Client: The target is a SUKH-4 family immunity protein from Streptomyces: MDSASGRNLIRFGIFGLGSSMYFDEASREVLYGRNPQDVELVNTSLSAFTQCVVRLGEIFPFYDEEADVDEWEAGAQGVEDVIREVDLDAYREGAYWYEFRWDVSMGDFRE

The starting nanobody, numbered sequentially along its chain, is: QVQLVESGGGSVQAGGSLRLSCAASGRTDSLKYMAWFRQAPGKERENVAVINVRGGKTYYAESVKGRFTISRDNAKNTVYLQMNSLKPEDTAVYYCAARSTIGGGFSRPFSYDYWGQGTQVTVSS

Backbone model:
């Protein structure tokens, strides 16, 4: 059990250097962060997280290789729409999916 | 291997301006994001600004929006932080950071692969 603040967190993924994905057994939330004491919300439930991943996979690629800036933004809006539809409370400035949407708007998902 | 070297820190009166520089060297062609973070005494390291290396799009923490500007000189592999209207609350060690991945978390220190040594900024009233 990865619990430092009285929470029971189950680590189920590794994200980049020094960060992980966690599941909180009590709240049923999906979180990410450096360690159990330093985590932030990704999705309000595992079901919502799974739906986000599946739904985004259904619209990927978010744009084709020849897309322009307007098409990049349309792809990013599509990502935002999925997250807000599935799990509105997870979509907030500075949160994981908000920043993911920002990445999509930069055209880096053409590859 | 990427090396980041900050410069431009120092002391200034409230309301003043400073410009920080971060020179990147090494294998910089894989970088996706460069960022400025800061850490005040007794506080956690926090994001100040982020720039996407390829497209130049920028992100700012709410506390500095409208006062700070991040920019990049591609020819020199250098990122800048122009800090205007400085407040005593801006006093901190400022760190340059870079990452070669995309995805959420670009405002979080744990998402960055490379870090500079930091440069002190002190704003006196």
């Amino acid at each position: 059990m990865d619990s430092a603040s009285g929470r029971n967190l189950i680590r189920f993924g590794i994200f980049g250097l020094g960060s992980s994905m966690y599941f909180d057994e009590a709240s049923r939330e999906v979180l990410y962060g450096r360690n159990p004491q330093d985590v932030e919300l990704v999705n309000t439930s595992l079901s919502a997280f799974t739906q986000c991943v599946v739904r985004l996979g259904e619209i990927f690629p978010f744009y084709d290789e020849e897309a322009d800036v307007d098409e990049w933004e349309a792809g990013a809006q599509g990502v935002e729409d999925v997250i807000r539809e599935v799990d509105l409370d997870a979509y907030r400035e500075g949160a994981y999916w908000y920043e993911f949407r920002w990445d999509v708007s930069m055209g880096d998902f053409r590859e | 291997q990427v090396q980041l070297v900050e410069s431009g820190g120092g002391s200034v009166q409230a309301g003043g301006s400073l410009r920080l520089s971060c020179a990147a060297s090494g294998r910089t062609d894989s970088l996706k994001y460069m960022a400025w973070f800061r850490q005040a005494p007794g506080k956690e390291r926090e994001n100040v600004a982020v720039i996407n290396v390829r497209g130049g799009k920028t992100y700012y923490a709410e506390s500095v929006k409208g006062r700070f500007t991040i920019s990049r000189d591609n020819a020199k592999n250098t990122v800048y932080l122009q800090m205007n209207s400085l407040k005593p609350e801006d006093t901190a060690v400022y760190y340059c950071a870079a990452r070669s991945t995309i995805g959420g978390g670009f405002s979080r220190p744990f998402s960055y692969d490379y870090w500079g040594q930091g440069t002190q900024v002190t704003v006196s009233s």

Consultant: Every structure and binding outcome here comes from a model, not from measurement.

Client: Would Y33F, in CDR1, count as affinity-maturing?

Consultant: No, it is predicted to erode affinity. The binder's Y33 rests against target W102 and D103 and hydrogen-bonds to D103. Phenylalanine lacks the hydroxyl, so it probably loses that bond, though the mutant has no reliable pose to confirm this.

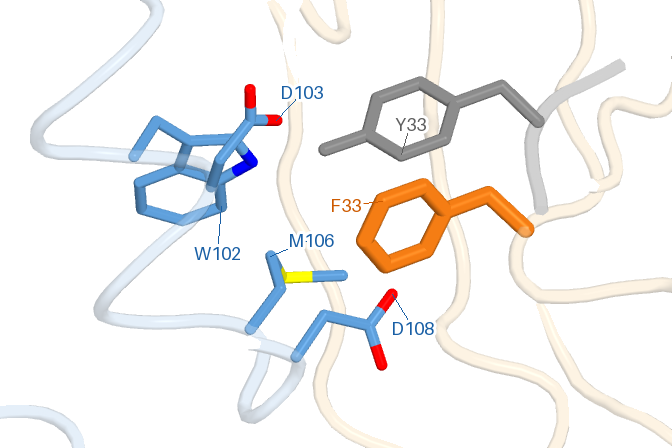
Y33F near target W102, D103, M106 and D108, with the old side chain gray, the new one orange and target residues blue. The close-ups each come from a single predicted structure, whose polar contacts are dashed; only those that persist from model to model count as bonds in the text.

Client: Does F106E, in CDR3, bind more tightly than the starting design?

Consultant: No, predicted binding is much weaker. The binder's F106 lies against target E99 and W102, with a backbone hydrogen bond to E99. No dependable pose emerges, but glutamate would replace a nonpolar surface with negative charge beside an acid.

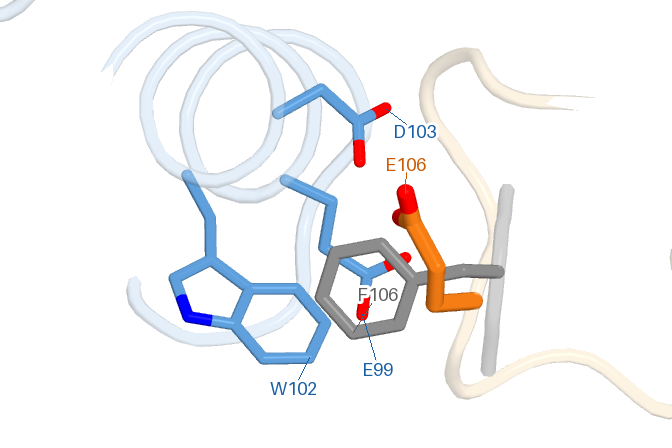
F106E with target E99, W102 and D103.

Client: What is the expected affinity change for F106N?

Consultant: A large decrease, again without a trustworthy pose. Asparagine is neutral, so charge repulsion cannot explain both results. The spot beside target W102 seems to need a hydrophobic side chain.

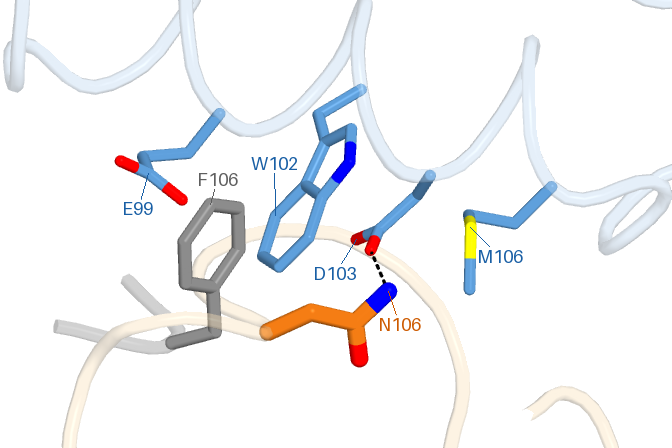
F106N with target E99, W102, D103 and M106.

Client: Would G105N, also in CDR3, mature affinity?

Consultant: No, modelled affinity falls. The binder's G105 hydrogen-bonds to target E99 through its backbone. The mutant cannot be placed with confidence, but a side chain may crowd this close approach or disfavor a bend that glycine allows.

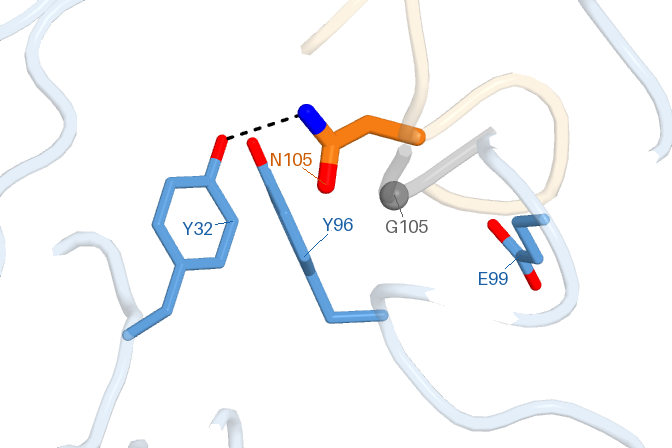
G105N with target Y32, Y96 and E99.

Client: Does Y33W/F106L bind more tightly?

Consultant: No, it is predicted to bind more weakly. Both binder positions originally touch target W102, and the new pose is uncertain. Tryptophan may be too bulky to reproduce tyrosine's bond to target D103, while leucine stays hydrophobic, but their effects cannot be separated here.

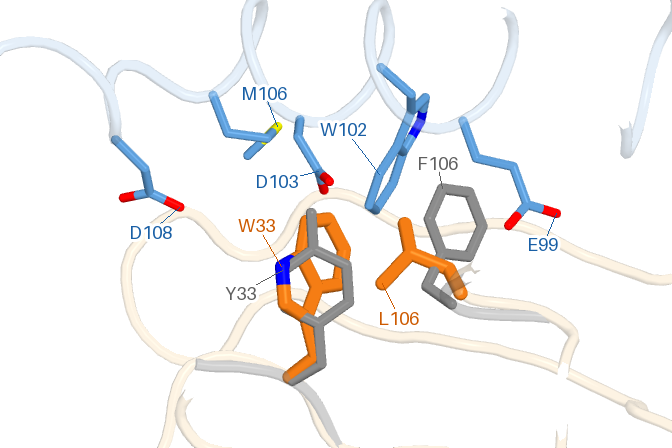
Y33W/F106L laid onto the earlier pose, with target E99, W102, D103, M106 and D108.

Client: What affinity change is expected for R54Y/G103L/F110Y?

Consultant: A decrease. In the binder, R54 of CDR2 forms a salt bridge with target D108, G103 bonds through its backbone to target D103, and F110 of CDR3 covers target S19, Y32, G33 and R34. Losing the charge or crowding the glycine site could hurt, but there is no reliable pose to tell.

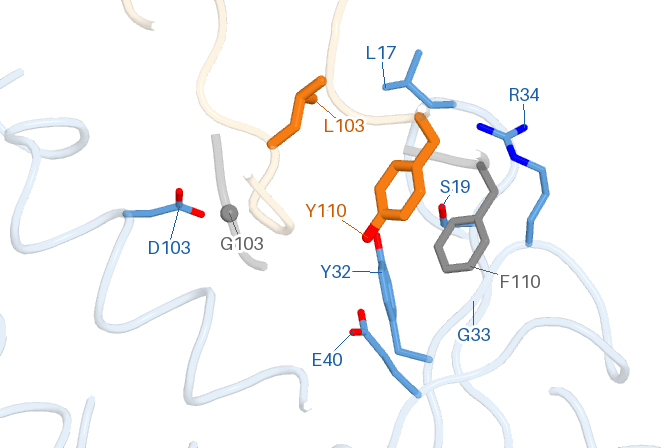
G103L and F110Y with target L17, S19, Y32, G33, R34, E40 and D103.

Client: Would Y33K/I102L be an affinity-maturing change?

Consultant: Yes, predicted affinity rises greatly, and this becomes the working design. The binder's K33 replaces tyrosine's packing and hydrogen bond with salt bridges to target D103 and D108. In CDR3, L102 touches target D108 and F109 just as isoleucine does. Matching a positive charge to those acids is a plausible explanation, although neither substitution is tested alone.

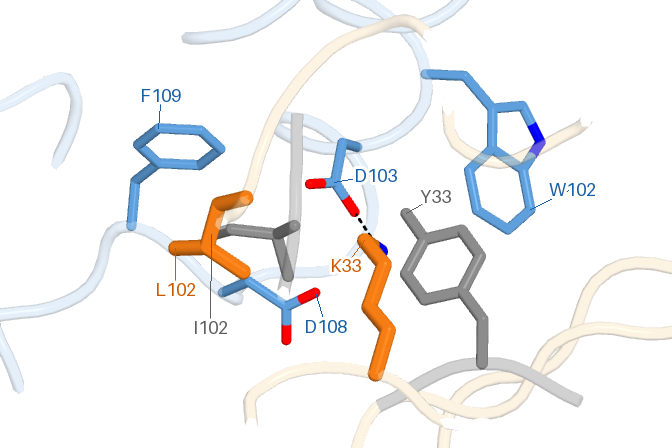
Y33K/I102L with target W102, D103, D108 and F109.

Client: Does L102D/F110Y bind more tightly than that working design?

Consultant: No, computed binding is weaker. The binder's D102 loses target F109 and puts negative charge beside target D108, a likely penalty. Its Y110 keeps target R34 and reaches L17, but leaves the rest of phenylalanine's patch. The pose shifts: binder K33 and V50 meet target M106, while K33's bridge to target D103 and the backbone bonds of binder G103 and G105 are lost.

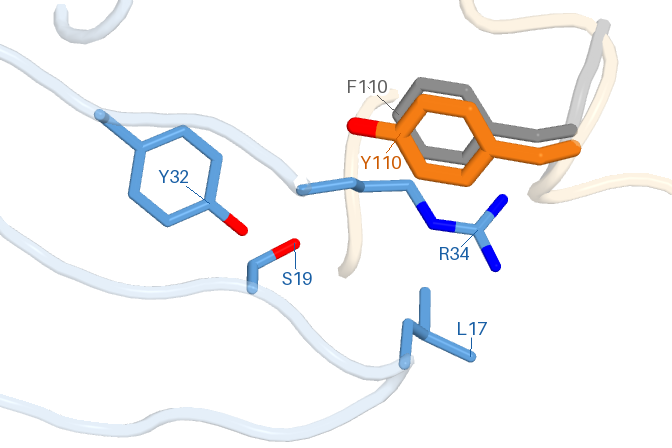
F110Y with target L17, S19, Y32 and R34, the old binder laid onto the new pose.

Client: What is the expected affinity change for R54K?

Consultant: None to speak of, so R54 stays. In the working design, this binder arginine no longer bridges to target D108 and instead touches the like-charged target R110. Lysine loses the packing but keeps the positive charge nearby, which probably explains the similar result.

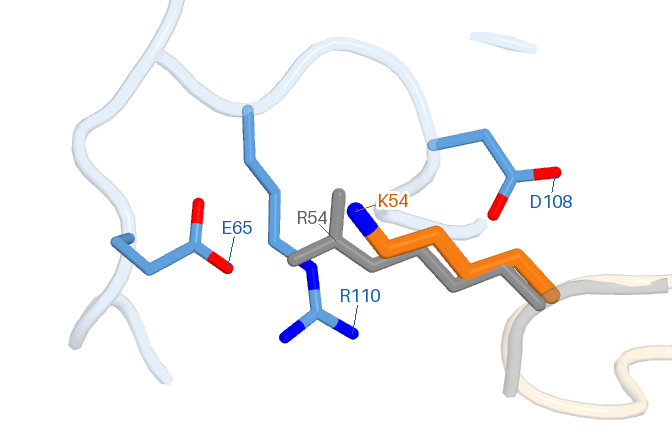
R54K with target E65, D108 and R110.

Client: Would K33R/F106L/F110Y mature affinity?

Consultant: No, predicted affinity stays flat, and the working design is unchanged. The binder's R33 preserves the bridges to target D103 and D108, L106 nestles against target W102 and M106, and Y110 touches only target R34. The pose moves, adding a salt bridge from binder K57 to target E73 but costing the backbone bonds of binder G103 and G105. Gains and losses may cancel.

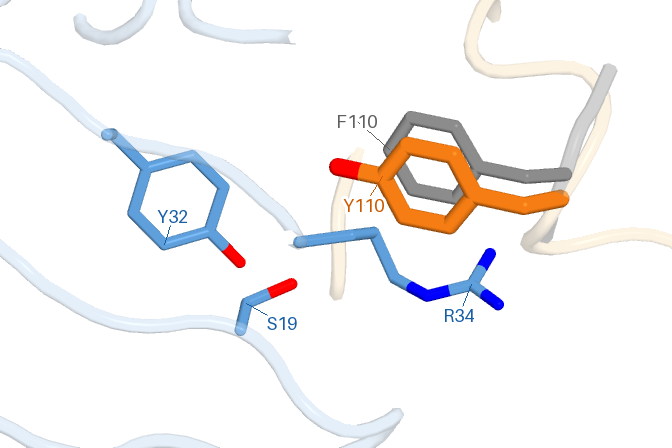
F110Y with target S19, Y32 and R34, the old binder laid onto the new pose.

Client: Does L102V/F106V/F110Y bind more tightly?

Consultant: Yes, it is predicted to, and it becomes the working design. Each new side chain touches less: binder V102 keeps target D108, V106 keeps target W102 along with its backbone bond to E99, and Y110 keeps target R34. The pose shifts, bringing binder K33 and V50 onto target M106 and binder K57 onto target V69. K33 loses its bridge to target D103, while binder G103 and G105 switch their backbone bonds to target D108 and D103, respectively.

The smaller hydrophobic residues may let the binder settle better. F110Y appears in each shifted pose, but with differing outcomes, so the credit belongs to the combination.

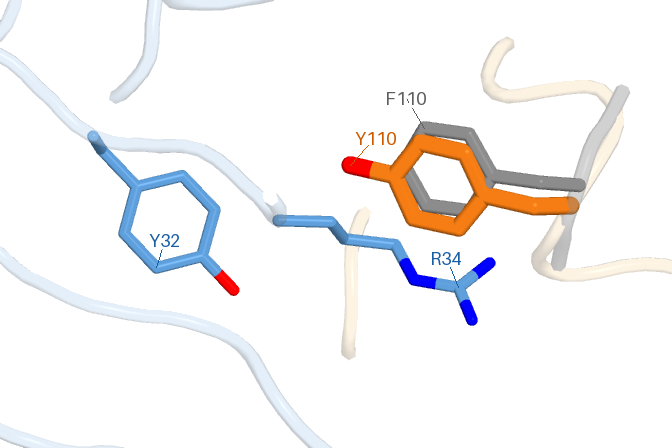
F110Y with target Y32 and R34, the old binder laid onto the new pose.

Client: What affinity change is expected for G55T/Y110F?

Consultant: A large decrease. In CDR2, the binder's G55 only grazes target V69, whereas T55 reaches target W72 and G107 and bonds to the backbone of M106. Binder F110 adds contact with target Y32 and a backbone bond to R34. Elsewhere, binder K33 regains its bridge to target D103, but binder K57 loses its bridge to target E73 and binder Y59 its hydrogen bond to target Y98. Those losses may matter, though the contacts alone do not explain so large a drop.

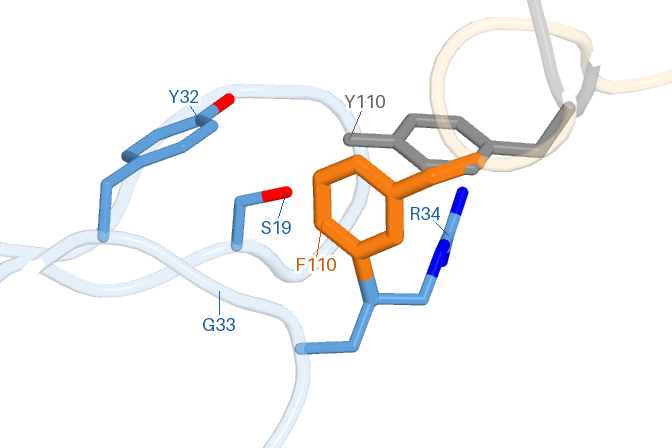
Y110F with target S19, Y32, G33 and R34.

Client: Would N52Y/G103K be affinity-maturing?

Consultant: No, it sharply erodes predicted affinity. The binder's N52, in CDR2, hydrogen-bonds to the backbone of target M106, and its G103 uses its own backbone to bond to target D108. Both replacements add bulk at close contacts and may not fit, even with lysine near an acid. Lacking a credible pose, neither can be singled out.

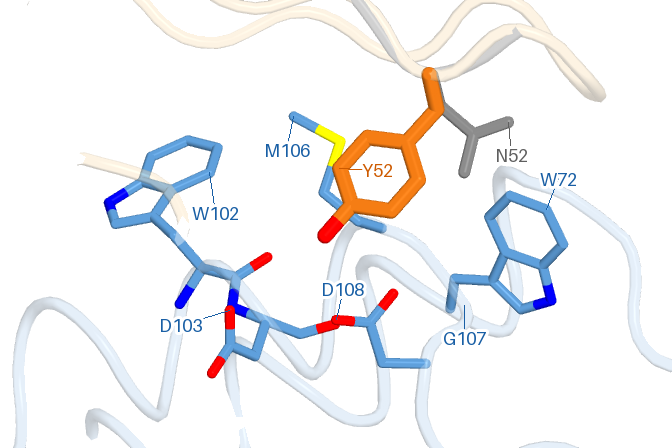
N52Y laid onto the earlier pose, with target W72, W102, D103, M106, G107 and D108.

Client: Does G55N/Y59L/G105N bind more tightly?

Consultant: No, modelled binding is far weaker, and the pose is unresolved. The binder's Y59, in CDR2, lies against target Y98 and W102 and hydrogen-bonds to Y98, a bond leucine cannot make. G105N, already unfavorable alone in the starting design, may disturb the backbone bond to target D103. The effect of binder N55 near target V69 is unknown.

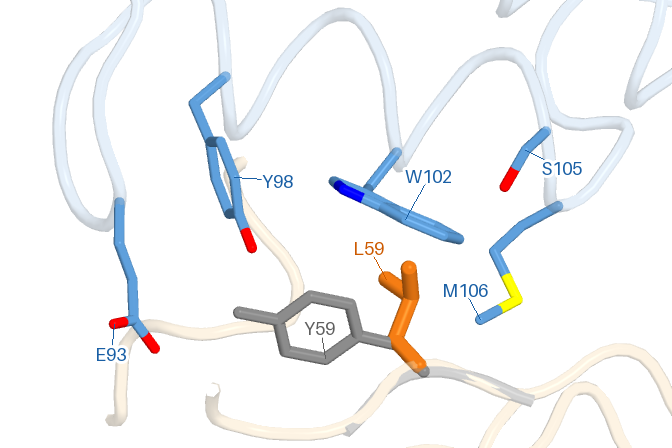
Y59L laid onto the earlier pose, with target E93, Y98, W102, S105 and M106.

Client: What is the expected affinity change for G55A?

Consultant: An increase, and it joins the working design. Where glycine only brushes target V69, the binder's A55 sets a methyl group against target W72. Binder K57 also gains contact with W72 and a hydrogen bond to target S105, and binder R54 is no longer close to target R110. A small nonpolar group seems to suit this aromatic surface. Threonine and asparagine may suit it less, but both come with other substitutions.

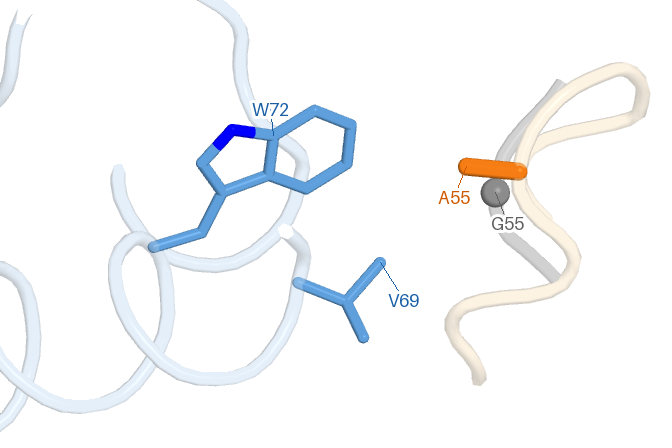
G55A with target V69 and W72.

Client: Would G105D/S107G mature affinity?

Consultant: No, computed affinity drops steeply. The binder's G105 bonds through its backbone to target D103, and its CDR3 neighbor S107 holds target E99 through both backbone and side chain. Aspartate would bring negative charge toward these acids, and glycine removes the serine hydroxyl. Either could contribute, and no reliable pose distinguishes them.

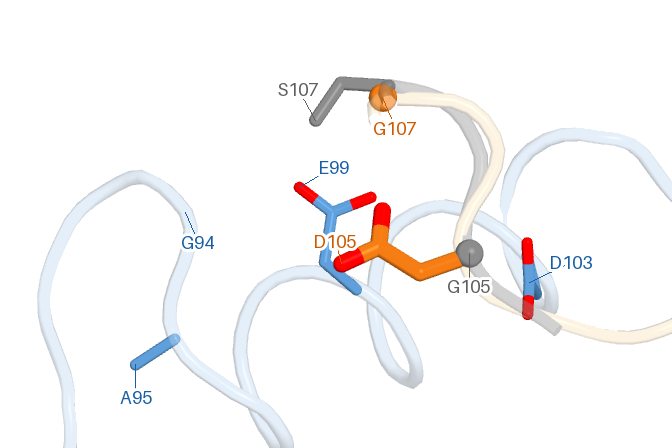
G105D/S107G laid onto the earlier pose, with target G94, A95, E99 and D103.

Client: Does R108Y, in CDR3, bind more tightly?

Consultant: No, predicted binding is essentially unchanged, so R108 stays. Tyrosine gives up the binder's salt bridge to target E40, yet still hydrogen-bonds to the backbone of target G94 and lies against E99. Those shared contacts may matter more than the charge.

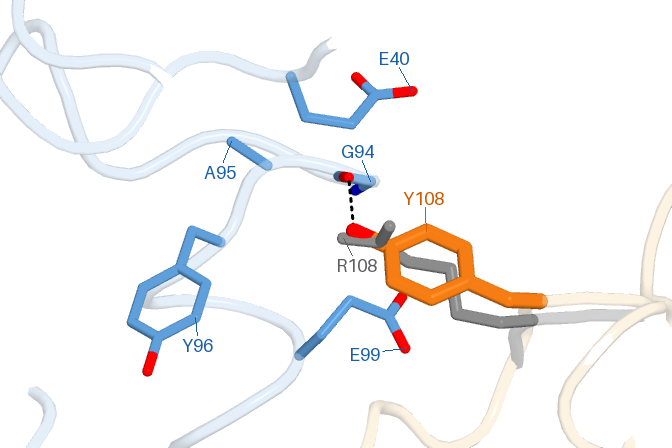
R108Y with target E40, G94, A95, Y96 and E99.

Client: What affinity change is expected for S107Y?

Consultant: A large decrease. The binder's S107 bonds to target E99 with a hydroxyl close to the backbone. Tyrosine carries its hydroxyl much farther out, on a ring that probably does not fit, though the mutant's pose is uncertain.

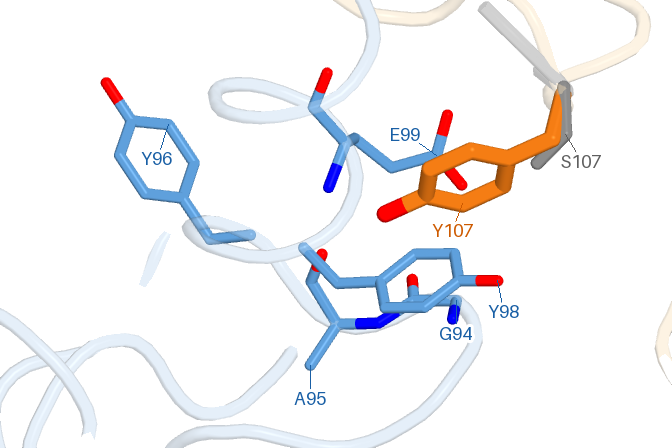
S107Y laid onto the earlier pose, with target G94, A95, Y96, Y98 and E99.

Client: Which design comes out best overall?

Consultant: The one carrying Y33K/G55A/I102V/F106V/F110Y, with a confidently modelled interface and far better predicted binding than the start: QVQLVESGGGSVQAGGSLRLSCAASGRTDSLKKMAWFRQAPGKERENVAVINVRAGKTYYAESVKGRFTISRDNAKNTVYLQMNSLKPEDTAVYYCAARSTVGGGVSRPYSYDYWGQGTQVTVSS

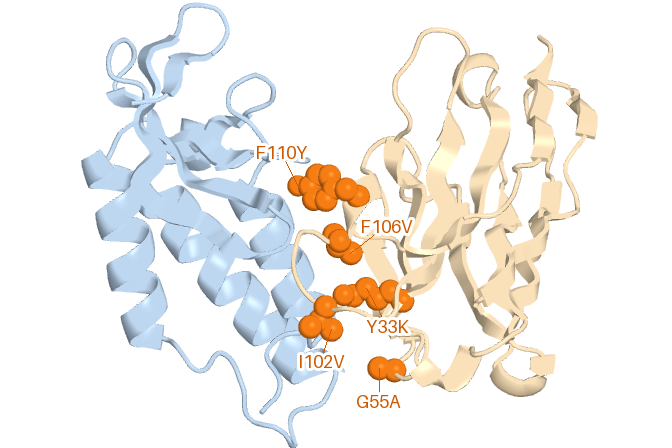
The whole final complex, target pale blue and binder pale orange, with side chains that differ from the start as orange spheres.

Client: What does this target want from a binder?

Consultant: The predictions favor close contact along the target's stretch from Y98 to D108, which mixes acids with hydrophobic side chains. In CDR1, they favor a positive residue at binder position 33, facing target D108. In CDR3, they favor glycines at 103 and 105 for backbone bonds to target D108 and D103, a hydrophobic residue at 106 against target W102, and serine at 107 for target E99. The best combination has valines at binder 102 and 106, with tyrosine at 110 against target R34.

In CDR2, they favor alanine at 55 against target W72, and keeping N52, K57 and Y59 for their bonds to target M106, E73 and Y98, respectively, though those three roles are not tested individually. Binder 54 tolerates lysine and 108 tolerates tyrosine. The predictions argue against acids near the target's acidic patch, polar residues at binder 106, and added bulk at binder 52, 103, 105 or 107, most clearly the last two.